# Nanobody design against an Actinomycetes acylphosphatase

The target is an acylphosphatase from Actinomycetes, possibly one domain of a longer protein. Acylphosphatases are small enzymes that hydrolyse acyl phosphates.

Target sequence: MADRLTAYVHGLVQGVGFRWWVRGEAVELDLTGSATNLPDGRVCVVAEGSGDHLEELLHRLQEKRTSHRRPGRVDRVAFKWSPAKGERGFSVE

The binder is a nanobody (VHH) of 119 residues. Residues are numbered sequentially along each chain shown, so binder numbers do not follow an antibody scheme.

Starting design: QVQLQESGGGLVQAGGSLRLSCAASGSTDNIQKSGWYRQAPGKLRELVAAIYSSGSTKYADSVKGRFTISRDNAKNTVYLQMNSLKAEDTAVYYCNALKREGPFFLGYWGQGTQVTVSS

The two are predicted to dock like this:
């Protein structure tokens, strides 16, 4: 299984608490990484940890109708898997 | 872009069989992987079976020898044949498809179909 998820999240995701929500979900799932606002309005989510927990985080990002109180609106998620690079903690950037 | 619709779930006695179907519609080009996940109450969603564009398949250890994934490309439909069902197979079953977009994937999910195995 892959150890690192990189996801680019499009939608109404900046200025609505989305990055802090991602950190909360990641901590609950024992994942490290970051959630970063990009200049074009996207959020880049990087997460590392167990494959099962990474897939759960990805699913929560992808839901059309959130089941975990996700703020904003997610229109599309483009993602890839790669080997872990040693992320520590979970930062909001 | 891609809509997935599951069907075929229901109530079945242990030892019985069910066949799930997942029909894909919309922009179904470049689907690289389709599969079935399941989620029982209080548990994380887990992979059950996957079929890749190459025709290769993968199964969870808990279902090997009992479940078979297959695909009909003409109908854009993926099937899960579930035999020798056990109470532990009770869950909501979700169809999933991954579409390649450049160096990334887009993931699509169905709404789920309940499978309940009575003892």

In the starting model, the nanobody sits across two parts of the target. Its CDR3 lies against strand residues: Phe104 packs against the target's Tyr8, Ala78, Phe79 and Lys80, Leu106 against Arg76 and Ala78, and Leu98 and Phe105 against Phe79. The backbone of Phe105 also hydrogen-bonds to the backbone of Phe79, and Glu101 forms a salt bridge with Arg76. The binder's framework covers the target's helices: Tyr37 hydrogen-bonds to Glu55, Leu44 packs on Glu56, Arg45 hydrogen-bonds to and packs on His59, and Trp109 packs on His59 and hydrogen-bonds to Gln62.

All structures and all outcomes on this page, whether up, down or level, are computed estimates, not measurements. Each round changes the current lead, which is replaced only when a variant is predicted to do better.

## 1. P103I, F104L, L106P

This round places three mutations in CDR3: P103I, F104L and L106P. The variant's predicted affinity for the target decreases sharply, and the starting design remains the current lead. Before the change, Phe104 and Leu106 pack on the strands, while Pro103 only grazes the target's Lys80. Afterwards the model finds no reliable placement, so no new contacts can be read. Proline at 106 may disturb the loop's backbone, but the three changes are not separated.

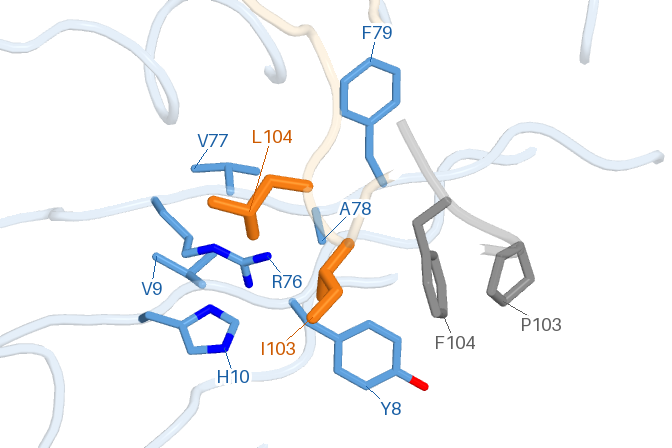
P103I and F104L, with the old side chains in gray, the new ones in orange and the target's Tyr8, Val9, His10, Arg76, Val77, Ala78 and Phe79 in blue, laid onto the earlier design's pose. Dashes in these pictures mark polar contacts in a single prediction; the discussion ignores those that don't recur across predictions.

## 2. L98F, F105I, G107W

The mutations are L98F, F105I and G107W, all in CDR3. The variant is predicted to engage the target much less strongly than the current lead, which stays unchanged. Leu98 and Phe105 both pack on the target's Phe79, and Gly107 lies lightly against Gln62 and Phe79. With the mutations, the binder no longer has a dependable modelled position. Tryptophan is far larger than glycine, so crowding at 107 is a plausible cause, though not an isolated one.

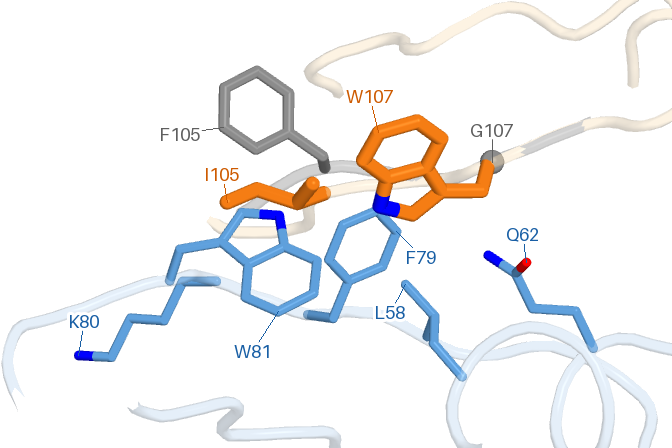
F105I and G107W laid onto the earlier design's pose, with the target's Leu58, Gln62, Phe79, Lys80 and Trp81.

## 3. F104W, L106I

Two CDR3 mutations are made together, F104W and L106I. Introduced into the binder, they give a predicted affinity that is compromised, and the current lead is kept. Trp104 retains all of Phe104's neighbours, the target's Tyr8, Ala78, Phe79 and Lys80, and adds Thr6. Ile106 still packs on Arg76 and Ala78. The contacts therefore do not explain the loss; the larger tryptophan may fit at some cost that a contact list does not show.

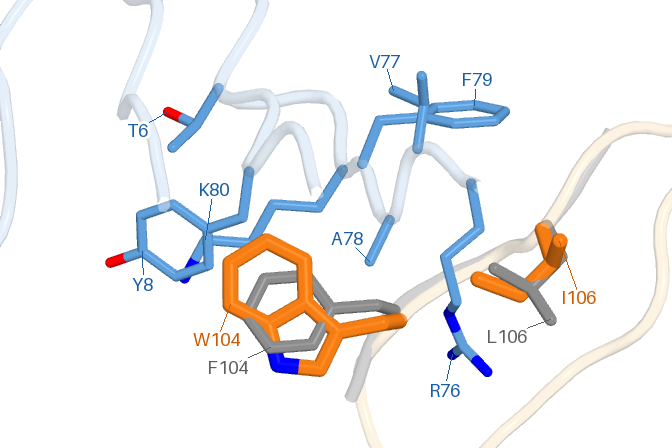
F104W and L106I beside the target's Thr6, Tyr8, Arg76, Val77, Ala78, Phe79 and Lys80.

## 4. N30G, E101Y

N30G falls in CDR1 and E101Y in CDR3. The predicted affinity of this variant for the target increases, and it becomes the current lead. Residue 30 has no lasting contact with the target before or after. At 101, the glutamate's salt bridge with the target's Arg76 gives way to a tyrosine that hydrogen-bonds to Arg76 and packs on Ala78. Tyrosine's aromatic ring probably suits this mixed surface by adding nonpolar contact, but N30G is not tested apart from it.

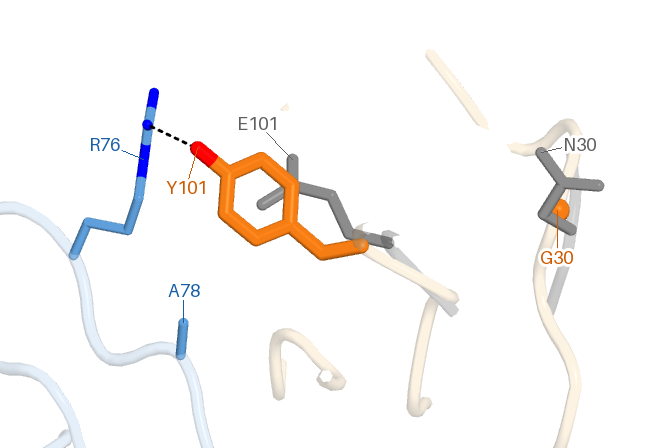
N30G and E101Y, with the target's Arg76 and Ala78.

## 5. L98V

A single mutation, L98V, shortens a side chain in CDR3. The variant is predicted to engage the target more strongly than the previous lead, and it takes over as the current lead. Leu98 packs on the target's Phe79, whereas Val98 makes only slight contact with it. The gain thus comes despite less contact, which the contacts alone cannot explain. The smaller valine may simply relieve crowding.

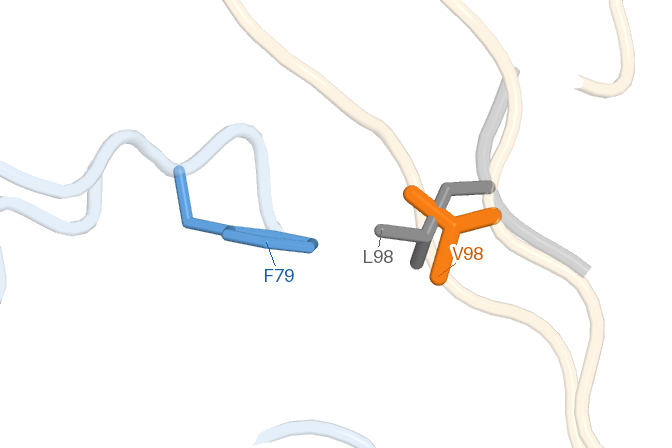
L98V next to the target's Phe79.

## 6. P103E, F105L

This round pairs P103E with F105L, both in CDR3. Introduced together, they give a predicted affinity that is conserved, and the current lead is retained. Glu103 stays at the margin near the target's Lys80, as Pro103 does. Leu105 keeps both the packing on Phe79 and the hydrogen bond between the two backbones. That bond does not depend on a particular side chain, which may be why leucine is tolerated here.

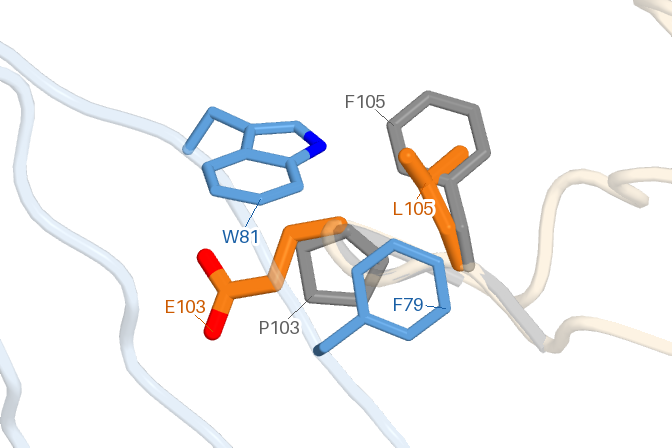
P103E and F105L, with the target's Phe79 and Trp81.

## 7. F104D

F104D is a single mutation in the middle of CDR3. The variant's predicted affinity for the target decreases greatly, so the current lead stands. Phe104 packs against the target's Tyr8, Ala78, Phe79 and Lys80; with aspartate, the model yields no trustworthy pose. A small, charged side chain is likely to be a poor substitute for a large nonpolar one in this largely hydrophobic pocket, even with Lys80 nearby. Here the effect belongs to one mutation alone.

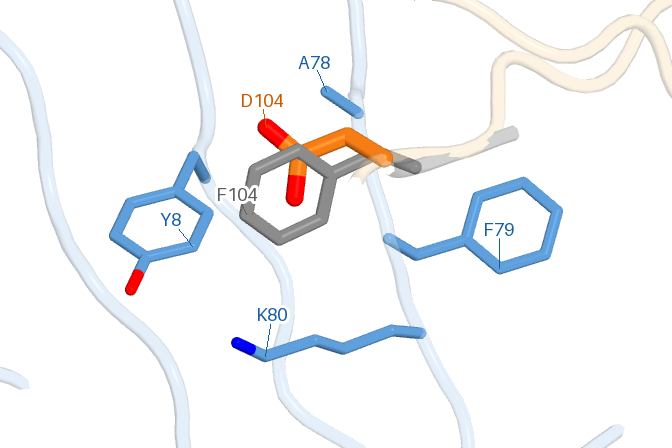
F104D, with the target's Tyr8, Ala78, Phe79 and Lys80.

## 8. P103E

P103E is now made by itself. The variant is predicted to engage the target as strongly as the current lead does, and the lead is not replaced. Both Pro103 and Glu103 make only marginal contact with the target's Lys80. Their opposite charges could attract, but no salt bridge appears in the model, which fits the level result.

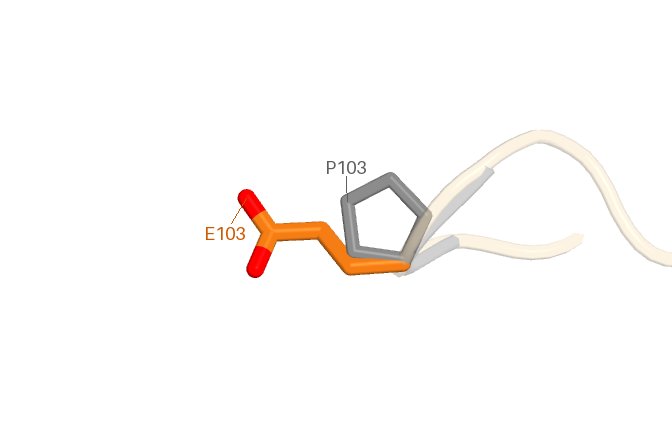
P103E, with no target residue close enough to be drawn.

## 9. P103R, F104Y, L106F

Three CDR3 mutations are combined: P103R, F104Y and L106F. Introduced into the binder, they give a predicted affinity that is severely compromised, and the current lead is kept. Arg103 remains marginal near the target's Lys80, and Tyr104 keeps Phe104's neighbours. Phe106 packs on Arg76 and Ala78 as Leu106 does, and adds Val77. Meanwhile, the binder's Tyr101 loses its hydrogen bond to Arg76 and its packing on Ala78. The bulkier Phe106 may displace Tyr101, though the set does not prove it.

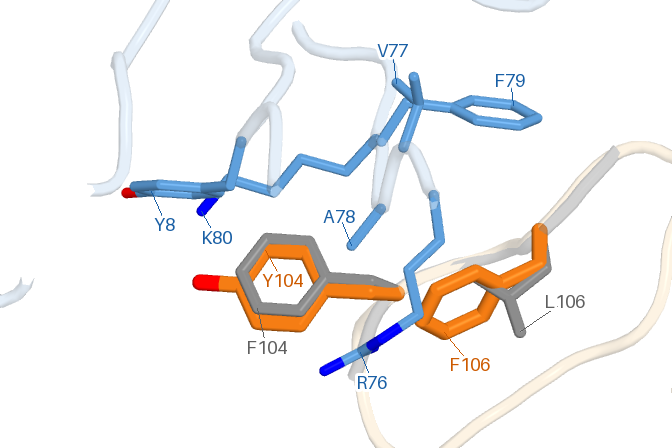
F104Y and L106F, with the target's Tyr8, Arg76, Val77, Ala78, Phe79 and Lys80.

## 10. F104R, L106D, G107R

The CDR3 mutations F104R, L106D and G107R are introduced together. The predicted affinity for the target decreases strongly, leaving the current lead in place. Phe104 and Leu106 supply nonpolar packing on the strands, and Gly107 lies lightly against the target's Gln62 and Phe79. The mutant has no settled pose. Putting charge at two packing positions probably costs the interface its nonpolar character, but the share of each mutation is unknown.

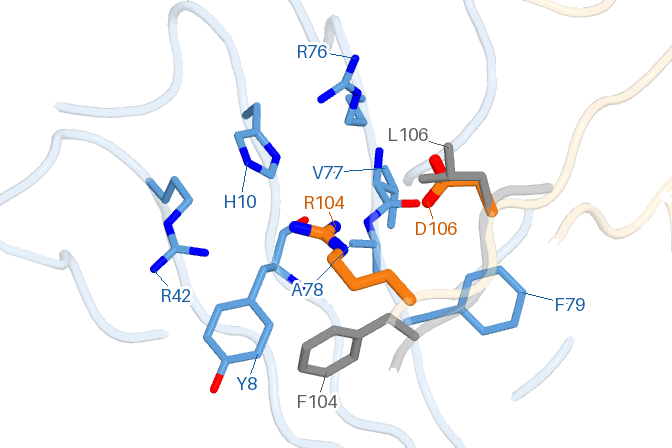
F104R and L106D laid onto the earlier design's pose, with the target's Tyr8, His10, Arg42, Arg76, Val77, Ala78 and Phe79.

## 11. Y101D, F104I, F105Y

Y101D, F104I and F105Y change three CDR3 residues at once. The variant is predicted to engage the target far less strongly than the current lead, which is retained. In the lead, Tyr101 hydrogen-bonds to the target's Arg76 and packs on Arg76 and Ala78, while Phe104 and Phe105 cover the neighbouring strand surface. The mutant's placement is too uncertain to show what replaces these contacts. Aspartate could pair with Arg76 by charge but lacks tyrosine's ring; the blame cannot be divided further.

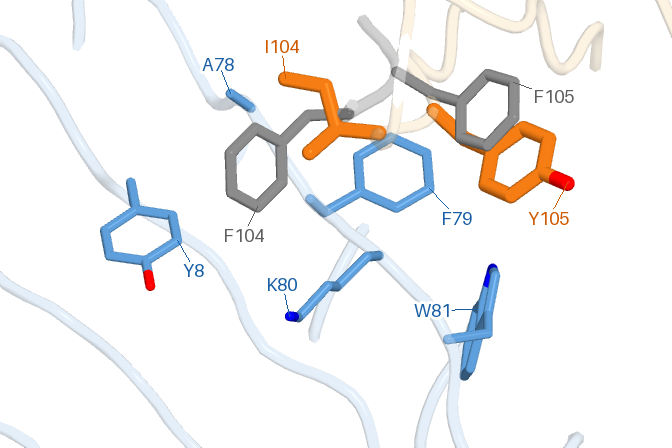
F104I and F105Y, with the target's Tyr8, Ala78, Phe79, Lys80 and Trp81.

## 12. S34T

S34T is a single mutation in CDR1. Introduced into the binder, it gives a predicted affinity that is conserved, and the current lead remains. Neither Ser34 nor Thr34 holds a steady contact with the target. The two side chains are also similar, both small and carrying a hydroxyl, so a level result is unsurprising.

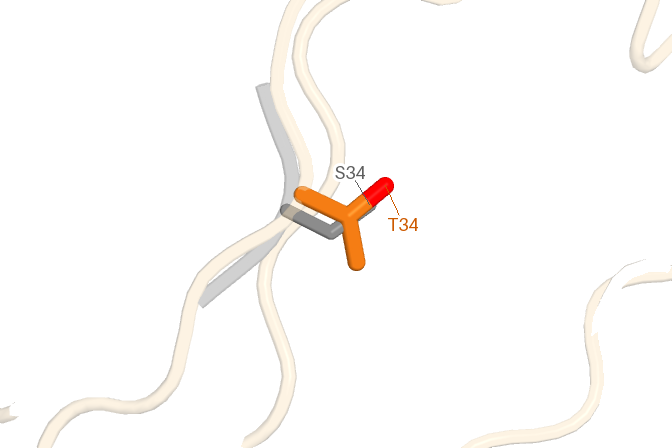
S34T, with no target residue close enough to be drawn.

## 13. V98L, F104Y, F105M

This round combines V98L, F104Y and F105M in CDR3. The variant's predicted affinity for the target decreases, and the current lead is kept. Leu98 regains packing on the target's Phe79, Tyr104 keeps all of Phe104's neighbours, and Met105 preserves both the packing and the backbone hydrogen bond to Phe79. The listed contacts do not account for the loss. Tyrosine does bring a polar hydroxyl to a mostly nonpolar site, which may be unfavorable.

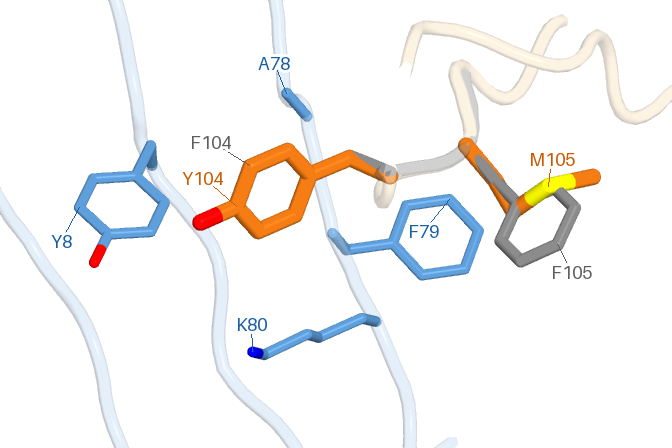
F104Y and F105M, with the target's Tyr8, Ala78, Phe79 and Lys80.

## 14. Q32E, P103E, F104L

Q32E lies in CDR1, while P103E and F104L lie in CDR3. The variant is predicted to engage the target more strongly than the previous lead, and it becomes the current lead. Residue 32 has no steady target contact in either form, and Glu103 stays marginal near Lys80. Leu104 packs on the same target residues as Phe104: Tyr8, Ala78, Phe79 and Lys80. Since P103E alone is level in round 8, the gain more likely involves Q32E, F104L or the combination. Leucine is smaller yet still nonpolar, so it plausibly suits the pocket.

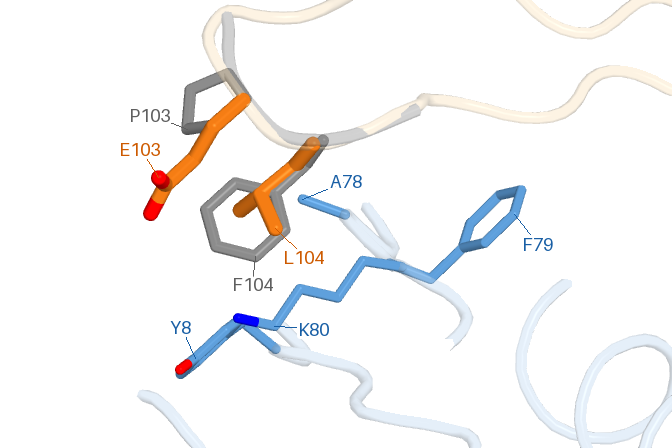
P103E and F104L, with the target's Tyr8, Ala78, Phe79 and Lys80.

## 15. Y101L, L104M, G107R

The mutations Y101L, L104M and G107R all fall in CDR3. Introduced together, they give a predicted affinity that is heavily compromised, and the current lead is unchanged. Met104 keeps Leu104's neighbours, but Leu101 loses the hydrogen bond to the target's Arg76 and the packing on Ala78. Arg107 gains a salt bridge with Glu55 and packs on Gln62 and Phe79. At the same time, the binder's Tyr37 loses its hydrogen bond to Glu55, and Trp109 loses its packing on His59 and Gln62. The new salt bridge apparently does not repay these losses.

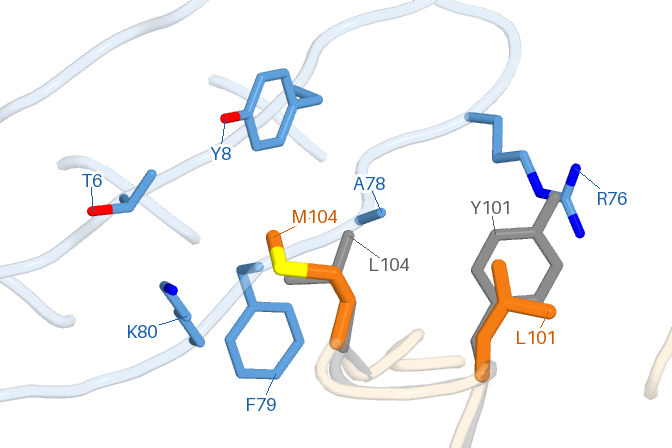
Y101L and L104M, with the target's Thr6, Tyr8, Arg76, Ala78, Phe79 and Lys80.

## 16. F105L, G107Y

F105L and G107Y are paired in CDR3. The predicted affinity for the target decreases markedly, and the current lead stays. Phe105 packs on the target's Phe79 and bonds to it through the backbone, while Gly107 touches Gln62, Val77 and Phe79 only lightly. No credible pose emerges for the mutant. F105L is tolerated alongside P103E in round 6, so the bulk of Tyr107 is the likelier problem, although the lead has changed since then.

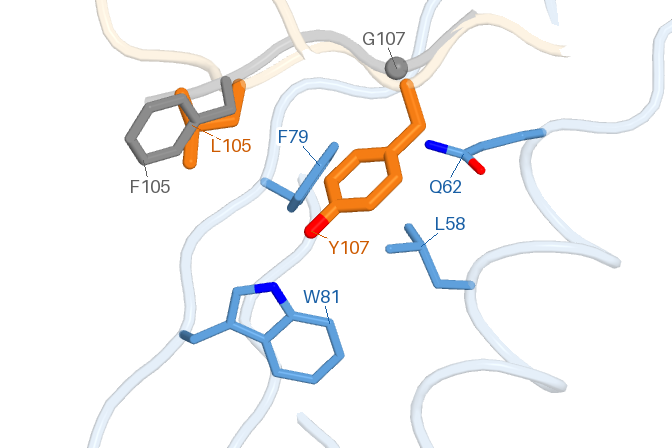
F105L and G107Y laid onto the earlier design's pose, with the target's Leu58, Gln62, Phe79 and Trp81.

## Final design

The best design overall is the lead from round 14, which carries N30G, Q32E, L98V, E101Y, P103E and F104L. Its predicted affinity is far better than that of the starting design, and its modelled interface is confident.

Final design: QVQLQESGGGLVQAGGSLRLSCAASGSTDGIEKSGWYRQAPGKLRELVAAIYSSGSTKYADSVKGRFTISRDNAKNTVYLQMNSLKAEDTAVYYCNAVKRYGELFLGYWGQGTQVTVSS

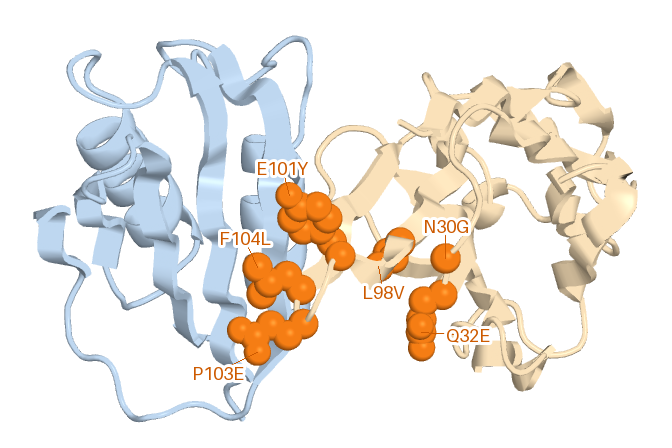
The whole final complex, with the target in pale blue, the binder in pale orange and the side chains that differ from the start as orange spheres.

## What this target wants from a binder

The predictions favor a nonpolar CDR3 surface against the target's Tyr8 and its strand from Arg76 to Lys80. Position 104 is central. Phenylalanine and leucine both serve there, and aspartate alone is strongly disfavored. Tryptophan, tyrosine, isoleucine, methionine and arginine appear only in losing combinations, so their own effects remain open.

At 101, the predictions favor tyrosine, which both hydrogen-bonds to Arg76 and packs beside it; its gain over glutamate comes with N30G. At 98, valine is favored over the larger leucine. Position 105 supplies a backbone hydrogen bond to Phe79 as well as packing, and can accept leucine in at least one setting. Leucine at 106 packs on Arg76 and Ala78, and every set that replaces it does worse, though none tests it alone.

Glycine at 107 is best left small: tryptophan, arginine and tyrosine all occur in sharply worse sets. Position 103 matters little when proline becomes glutamate. In CDR1, S34T is neutral, while the contributions of N30G and Q32E are unresolved.

On the helical side, Tyr37, Leu44, Arg45 and Trp109 reach Glu55, Glu56, His59 and Gln62. They are never mutated here, so their value is inferred from contacts alone, but keeping them is the cautious choice. Above all, the predictions advise against putting charge into the pocket around 104, or trading established contacts for a single new salt bridge.